# A three-helix minibinder against a DUF3375 family protein

The binder covers a largely helical surface on a bacterial DUF3375 family protein, where the two ends of the target sequence come together. Leucines and tryptophans form a hydrophobic centre, with arginines, a lysine and acidic residues around it.

Target sequence: MALDYTTLDILRQNHPAWRLLRAQHAPLVASFLHRVFIVPNVRILSQADLVEALEDELFALRQQQGADLFPGTAQNYLNDWADNEKGWLRKFYPEGTDEPHFDLTAATEKALSWLEGLTE

Starting binder, 70 residues: NLEEEDEEAISVAVEYQDELFKLLKKYGETKEAQREMLKFLKENTDVSEEVAKLAVIMFFMYVDYVKSLQ

This is the structural model for those sequences.
């Protein structure tokens, strides 16, 4: 099976894993999701817990690098990352609850795994 | 710019695919394979380390895509 330019060009434009790597806020997205899902081996987080964690991260980053760097709210970012166009998070409602929960998409798990192998 | 880096990474992956597939066969789909592929590209091309890393990731993305067709 031969790897060709056209196939890779299509994948880079359409694959959520590649879009994560090249996103405007890729360092935030990758490092945050790795820290809250991968490092503690947590598969699912409630919206409340995930918002709290991201608010803490954004607060720290804004103090160090400026308030204008990340103008959105934690909730805005999480909803954006779970949007079908992004496909980095999956938002769902577990049985018996009205509270949204999130897990990583398969594409994001793969992207983070590939990055991990190349950083050390 | 990002588009130019992506195009360069694609070209590297395509040009050196025979060796990348050899390393995949030797090491499997492992982090060791990724590191050996990065080492190969750094030693045998003039591209930046960032472009070489992107090429390795593109190669694994391609492998994963092909597996999804089966």
């Amino acid at each position: 099976m031969a790897l060709d330019y056209t196939t890779l060009d299509i994948l880079r434009q359409n694959h959520p894993a590649w879009r994560l790597l090249r996103a405007q806020h890729a360092p935030l997205v990758a490092s945050f999701l790795h820290r809250v899902f991968i490092v503690p081996n947590v598969r699912i987080l409630s919206q409340a817990d995930l918002v709290e964690a991201l608010e803490d991260e954004l607060f720290a980053l804004r103090q160090q690098q400026g308030a204008d760097l990340f103008p959105g709210t934690a909730q805005n970012y999480l909803n954006d990352w779970a949007d079908n166009e992004k496909g980095w998070l999956r938002k769902f409602y577990p049985e018996g609850t009205d509270e949204p929960h999130f897990d990583l998409t398969a594409a994001t798990e793969k992207a983070l795994s590939w990055l991990e192998g190349l950083t050390e | 710019n990002l588009e130019e880096e992506d195009e360069e990474a694609i070209s590297v992956a395509v040009e050196y695919q025979d060796e990348l597939f050899k390393l995949l066969k030797k090491y499997g789909e492992t982090k060791e394979a990724q590191r050996e592929m990065l080492k190969f590209l750094k030693e045998n091309t003039d591209v930046s380390e960032e472009v070489a890393k992107l090429a390795v990731i593109m190669f694994f993305m391609y492998v994963d895509y092909v597996k999804s067709l089966q």

Every structure here is computed, and every verdict on binding is a prediction from a modelled interface, not a measurement.

The binder's helix 3 lies across the target's Trp18, Trp114 and Leu118. Helix 1 runs along the target's N-terminal stretch and offers acidic side chains to its Arg12 and Arg22, while helix 2 meets its C-terminal end. Each step makes substitutions in the running best and is compared with it.

## The edges of the interface

Step 1, Lys31→His in helix 2, is predicted to be advantageous and becomes the running best. The lysine formed a salt bridge with the target's Glu116. Histidine gives that up, stays against Glu116 and Gly117, and hydrogen-bonds to the side chain and backbone of the target's Ser113. A largely uncharged polar residue may suit this spot better, whether or not the new bonds are the cause.

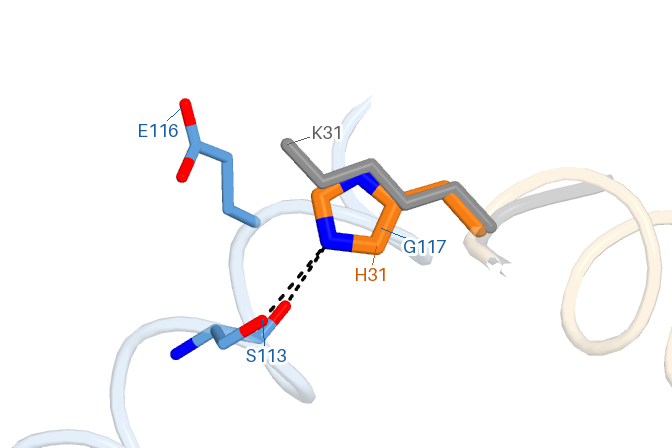
Lys31→His beside Ser113, Glu116 and Gly117, with the old side chain gray, the new one orange and target residues blue. Each close-up shows one of several predicted models, with close polar atoms joined by dashes; the description keeps to bonds found in a majority of the models.

Step 2 combines Leu2→Lys and Lys67→Arg for a predicted gain, and both are carried forward. Leu2 only grazed the target's Arg22, whereas the lysine lies against it and makes hydrogen bonds involving the backbone. Position 67 has no lasting contact with either residue, so Lys2 is the likelier contributor, though it is not tested alone.

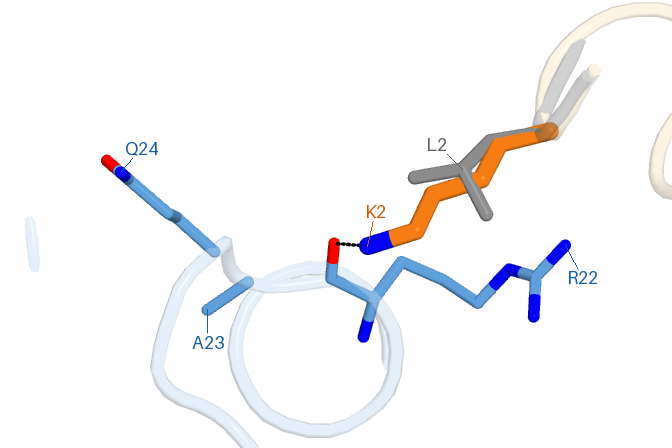
Leu2→Lys near the target's Arg22, Ala23 and Gln24.

## Helix 3 and the target's tryptophans

With Leu54→Glu and Asp64→Asn, step 3 ranks worse and is dropped. Glu54 keeps touching the target's Trp18 and forms a salt bridge with its Arg22, but the binder's Lys2 and Glu5 lose their polar bonds to that arginine. Asn64 cannot keep the salt bridge to the target's Lys110. The new ion pair apparently fails to repay these losses.

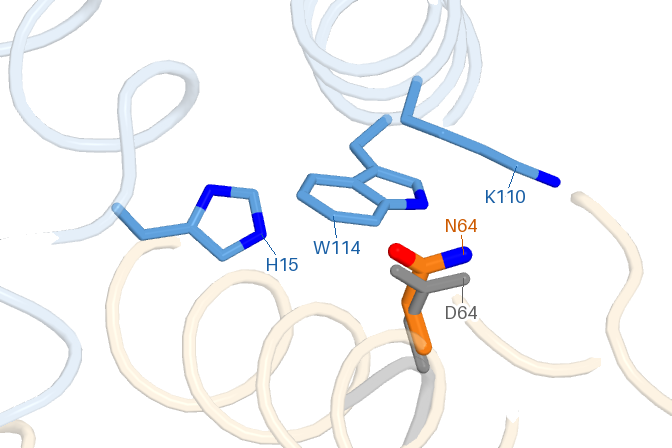
Asp64→Asn with the target's His15, Lys110 and Trp114.

Step 4 brings Lys2→Ser, Leu54→Phe, Val56→Ile and Asp64→Glu, a large predicted loss that is not kept. Serine lacks the hydrogen bonds to the target's Arg22. The three helix 3 replacements retain their target partners: Trp18 and Arg22, Leu118, and Lys110, respectively. All three are bigger, so crowding is possible, but the blame cannot be assigned.

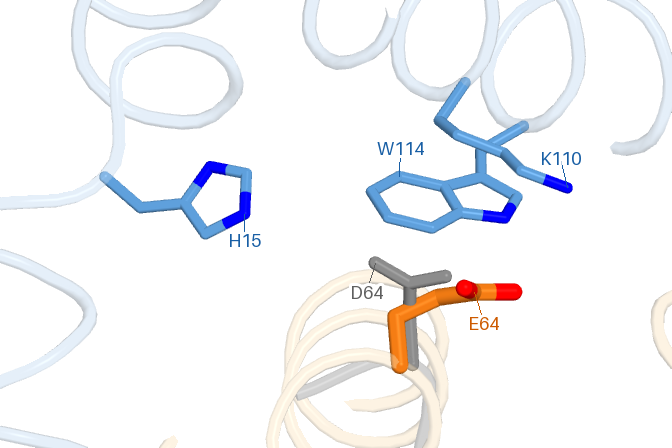
Asp64→Glu beside the target's His15, Lys110 and Trp114.

Met61→Tyr, alone in step 5, is predicted to be strongly deleterious and is discarded. The methionine nestles among the target's Leu11, His15, Trp18 and Trp114. Tyrosine adds a hydrogen bond to His15 but loses Trp18, and the binder's His31 loses its bond to the target's Ser113 side chain. This pocket probably needs a flexible hydrophobic chain that a rigid ring cannot imitate.

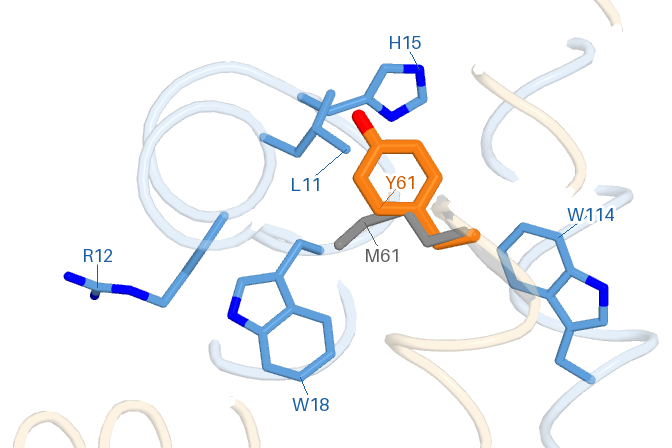
Met61→Tyr among the target's Leu11, Arg12, His15, Trp18 and Trp114.

## Helix 2 and the face of helix 1

In step 6, Met37→Ile is predicted to be neutral, so the running best stands. Neither side chain in this helix 2 position holds onto the target. Contacts elsewhere with the target's Tyr5 and Leu118 slip without apparent cost.

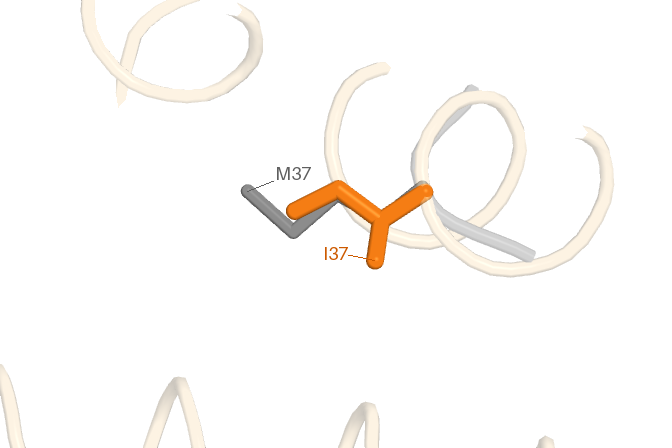
Met37→Ile, with no target residue close enough to draw.

Glu3→Asp and Ile10→Met in step 7 are predicted to be tolerated, but are not adopted. The shorter acid still pairs with the target's Arg12. Methionine covers the target's Tyr5, Leu8 and Asp9 as isoleucine did, and also reaches Arg12. Both preserve the original chemistry, which may be why little changes.

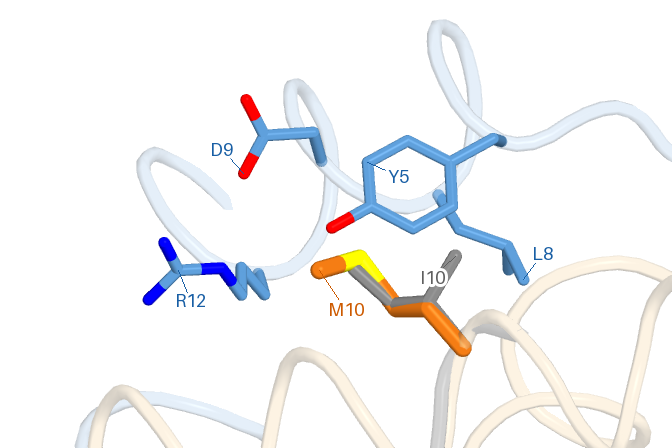
Ile10→Met against the target's Tyr5, Leu8, Asp9 and Arg12.

Step 8, with Lys2→Glu, Ile10→Phe, Ser11→Ile and Ala13→Arg, is predicted to bind much more weakly and is set aside. Glu2 lacks the hydrogen bonds to the target's Arg22, Phe10 touches only its Leu8, and positions 11 and 13 lose their faint contacts. Salt bridges from the binder's Glu3 and Glu5 also vanish, suggesting that helix 1 as a whole sits less well.

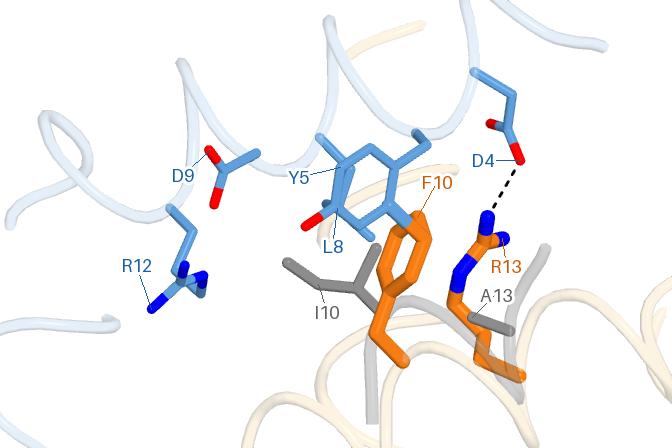
Ile10→Phe and Ala13→Arg facing the target's Asp4, Tyr5, Leu8, Asp9 and Arg12.

## Around the target's C-terminal helix

Step 9 pairs Leu38→Phe with Val56→Lys, which is predicted to be damaging, and neither is retained. Both positions still touch the target's Leu118, and Lys56 hydrogen-bonds to the backbone of its Trp114. The binder's Gln34, however, loses its own bond to that backbone and its contact with Leu118. The larger side chains may be displacing a well-placed neighbour.

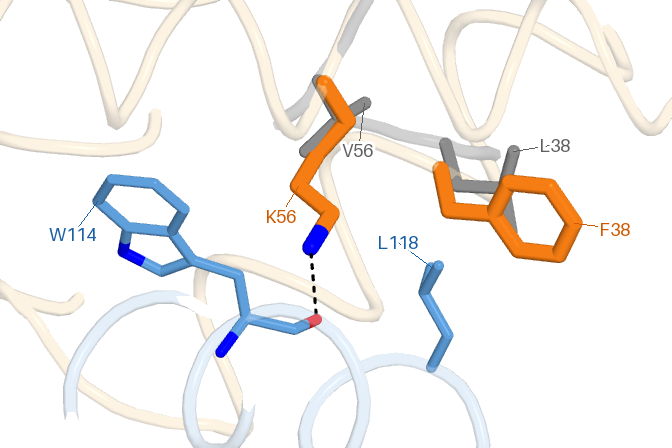
Val56→Lys and Leu38→Phe around the target's Trp114 and Leu118.

Ser11→Thr, Gln17→Glu, His31→Asp and Phe60→Tyr make up step 10, which ranks worse and goes no further. Positions 11, 17 and 60 keep their contacts. Asp31 retains only the target's Gly117, losing Ser113 and Glu116. Repulsion from that glutamate is plausible, although the aspartate is not isolated here.

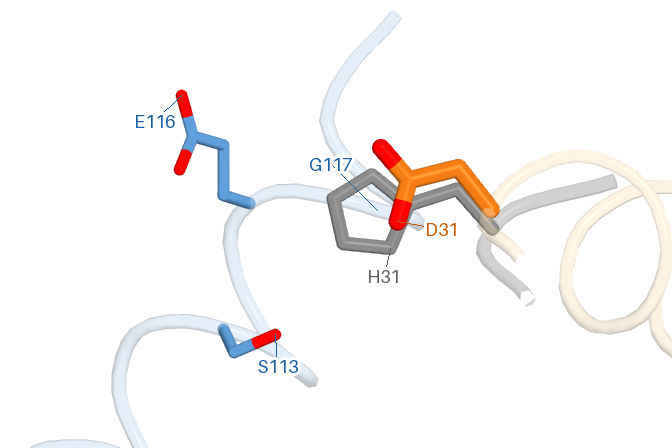
His31→Asp near the target's Ser113, Glu116 and Gly117.

For step 11, Asp6→Ile, Glu7→Asp, His31→Lys and Met58→Phe give a large predicted loss, leaving the running best unchanged. Lys31 reverses the favourable swap of step 1. Ile6 cannot make the aspartate's salt bridges to the target's Arg12 and Arg22 or its hydrogen bond to Trp18, and the binder's Lys2 lets go of Arg22. Phe58 keeps the methionine's partners. Asp7 gains bonds to the target's Tyr5 and Arg12, evidently too little to compensate.

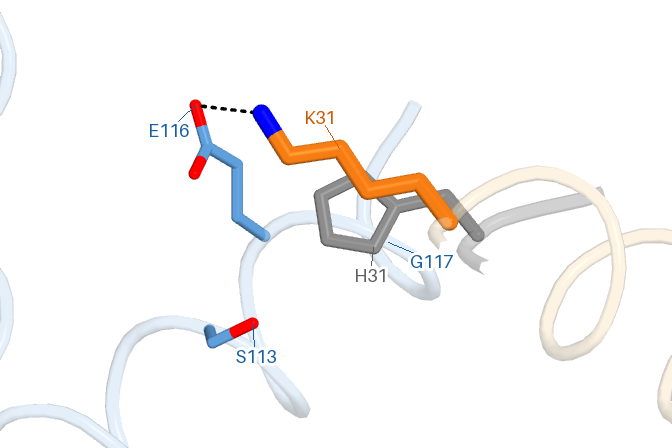
His31→Lys alongside the target's Ser113, Glu116 and Gly117.

## The two ends of the target chain

Step 12 tries Phe21→Tyr in helix 1, with no predicted change, and phenylalanine stays. It only brushed the target's Leu3, while tyrosine reaches Met1 and hydrogen-bonds to its backbone. The binder's Tyr62 shifts from the target's Met1 to Ala2. A bond to a probably mobile chain end may be worth little.

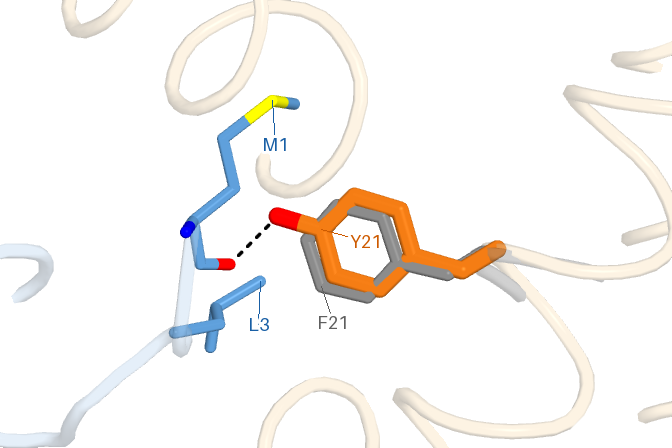
Phe21→Tyr by the target's Met1 and Leu3.

Lys53→Ala in step 13 ranks about level and is not taken up. Shortening this helix 3 side chain removes most of its contact with the target's Leu118, so the lysine seems to contribute little.

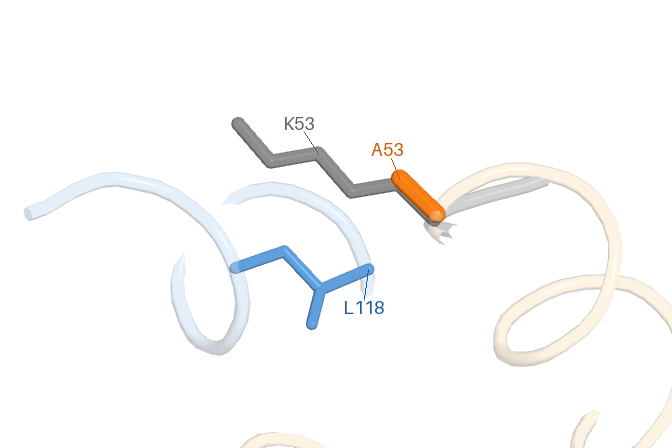
Lys53→Ala next to the target's Leu118.

Step 14 joins Ile10→Phe to Gln34→Arg and ranks far worse, so both are rejected. Locally the contacts look richer: Phe10 adds the target's Arg12, and Arg34 bonds to the backbone of its Ser113 and Glu116 as well as Trp114. Elsewhere, the binder's Glu3 loses its salt bridge to Arg12, Asp6 its bond to Trp18, and Val14 its contact with Tyr5. As in step 8, the ring at position 10 may unsettle helix 1, but neither step isolates it.

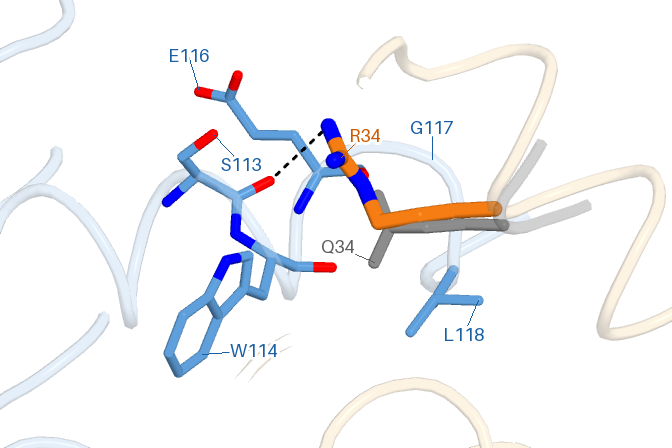
Gln34→Arg along the target's Ser113, Trp114, Glu116, Gly117 and Leu118.

## The Leu3 to Leu8 patch and the rim

Step 15 introduces Ala13→Val, Val14→Leu, Gln17→Ala and Lys53→Met. The design is predicted to bind more tightly and becomes the running best. Val13 rests on the target's Leu3 and Leu8, which alanine scarcely reached, and Leu14 adds Leu8 to its partners. Ala17 gives up a hydrogen bond to the Leu3 backbone, while Met53 keeps contact with the target's Leu118. The binder's Glu7 also gains a bond to the target's Tyr5. Fuller hydrophobic coverage is a reasonable explanation, though the credit belongs to the set.

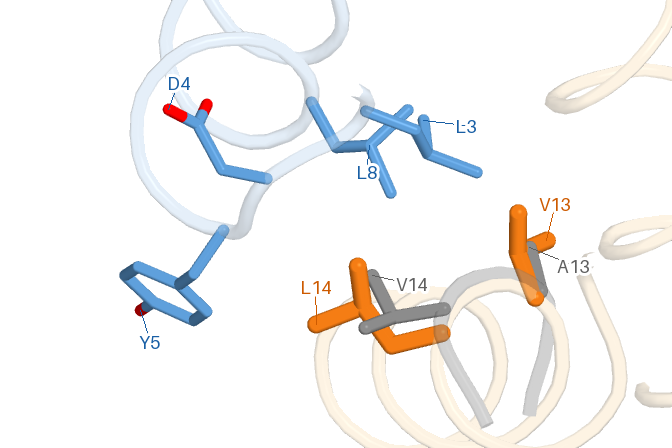
Val14→Leu and Ala13→Val over the target's Leu3, Asp4, Tyr5 and Leu8.

In step 16, Glu7→Tyr and Val13→Tyr are predicted to be deleterious and are left behind. Tyr7 hydrogen-bonds to the target's Asp9 and Arg12 and removes a like-charge encounter with Asp9, but forfeits the Arg12 salt bridge and the bond to Tyr5. Tyr13 keeps the valine's partners. The binder's Ile10, Leu14 and Tyr62 each shed contact, perhaps because the rings are too bulky.

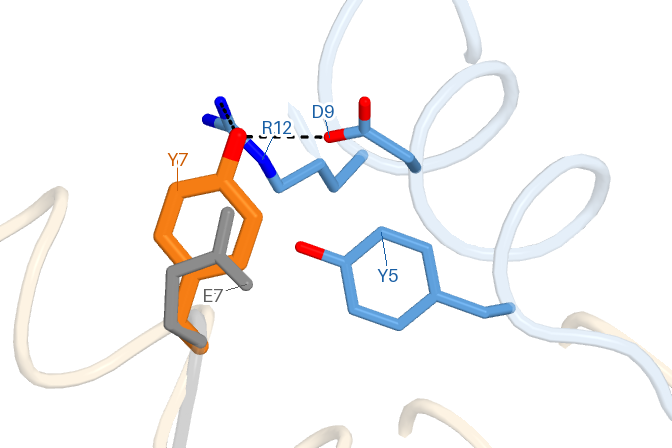
Glu7→Tyr with the target's Tyr5, Asp9 and Arg12.

Step 17, His31→Gln, is predicted to be neutral, and histidine remains. Glutamine touches only the target's Gly117, so the Ser113 hydrogen bonds appear dispensable. The gain in step 1 may therefore owe more to removing lysine than to making those bonds.

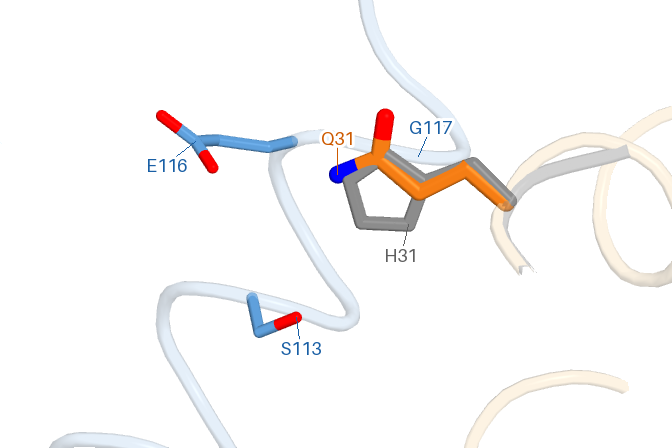
His31→Gln close to the target's Ser113, Glu116 and Gly117.

## What the target wants from a binder

The best design overall comes from step 15 and carries Leu2→Lys, Ala13→Val, Val14→Leu, Gln17→Ala, Lys31→His, Lys53→Met and Lys67→Arg. It ranks far better than the start, with a confidently predicted interface.

Final binder: NKEEEDEEAISVVLEYADELFKLLKKYGETHEAQREMLKFLKENTDVSEEVAMLAVIMFFMYVDYVRSLQ

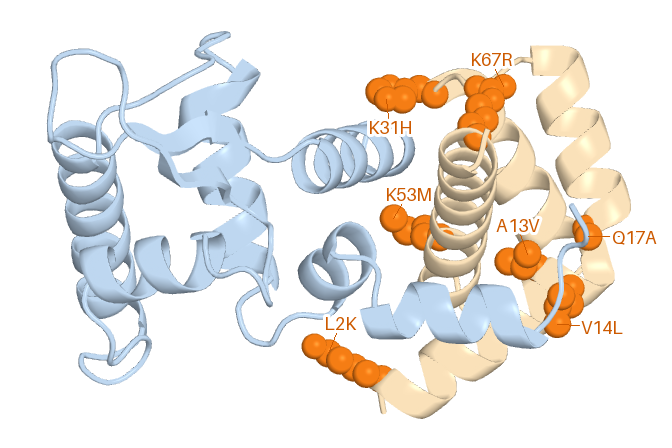
The final complex, with the target pale blue, the binder pale orange and side chains that differ from the start as orange spheres.

The predictions favor a hydrophobic centre built on the binder's Leu54, Ile57, Met58, Phe60 and Met61, covering the target's Trp18 and Trp114. Flexible methionine at 61 is the clearest individual preference. They also favor medium-sized aliphatic residues at binder positions 10, 13 and 14 over the target's Leu3, Tyr5 and Leu8, and keeping Gln34, Leu38 and Val56 around its Leu118.

At the edges, the favored designs present acids at binder positions 3, 5, 6 and 7 to the target's Arg12 and Arg22, and Asp64 to its Lys110. They have lysine at 2 to reach the Arg22 backbone and an uncharged polar residue at 31. Positions 21, 37 and 53 allow some freedom.

The predictions argue against tyrosine at 61 and lysine at 31. Less certainly, since these came in combinations, they discourage new aromatic rings at 7, 10, 13, 38, 54 and 58, and removing the acids at 6 and 64. An added hydrogen bond or salt bridge is poor grounds for a substitution if it disturbs the contacts around it.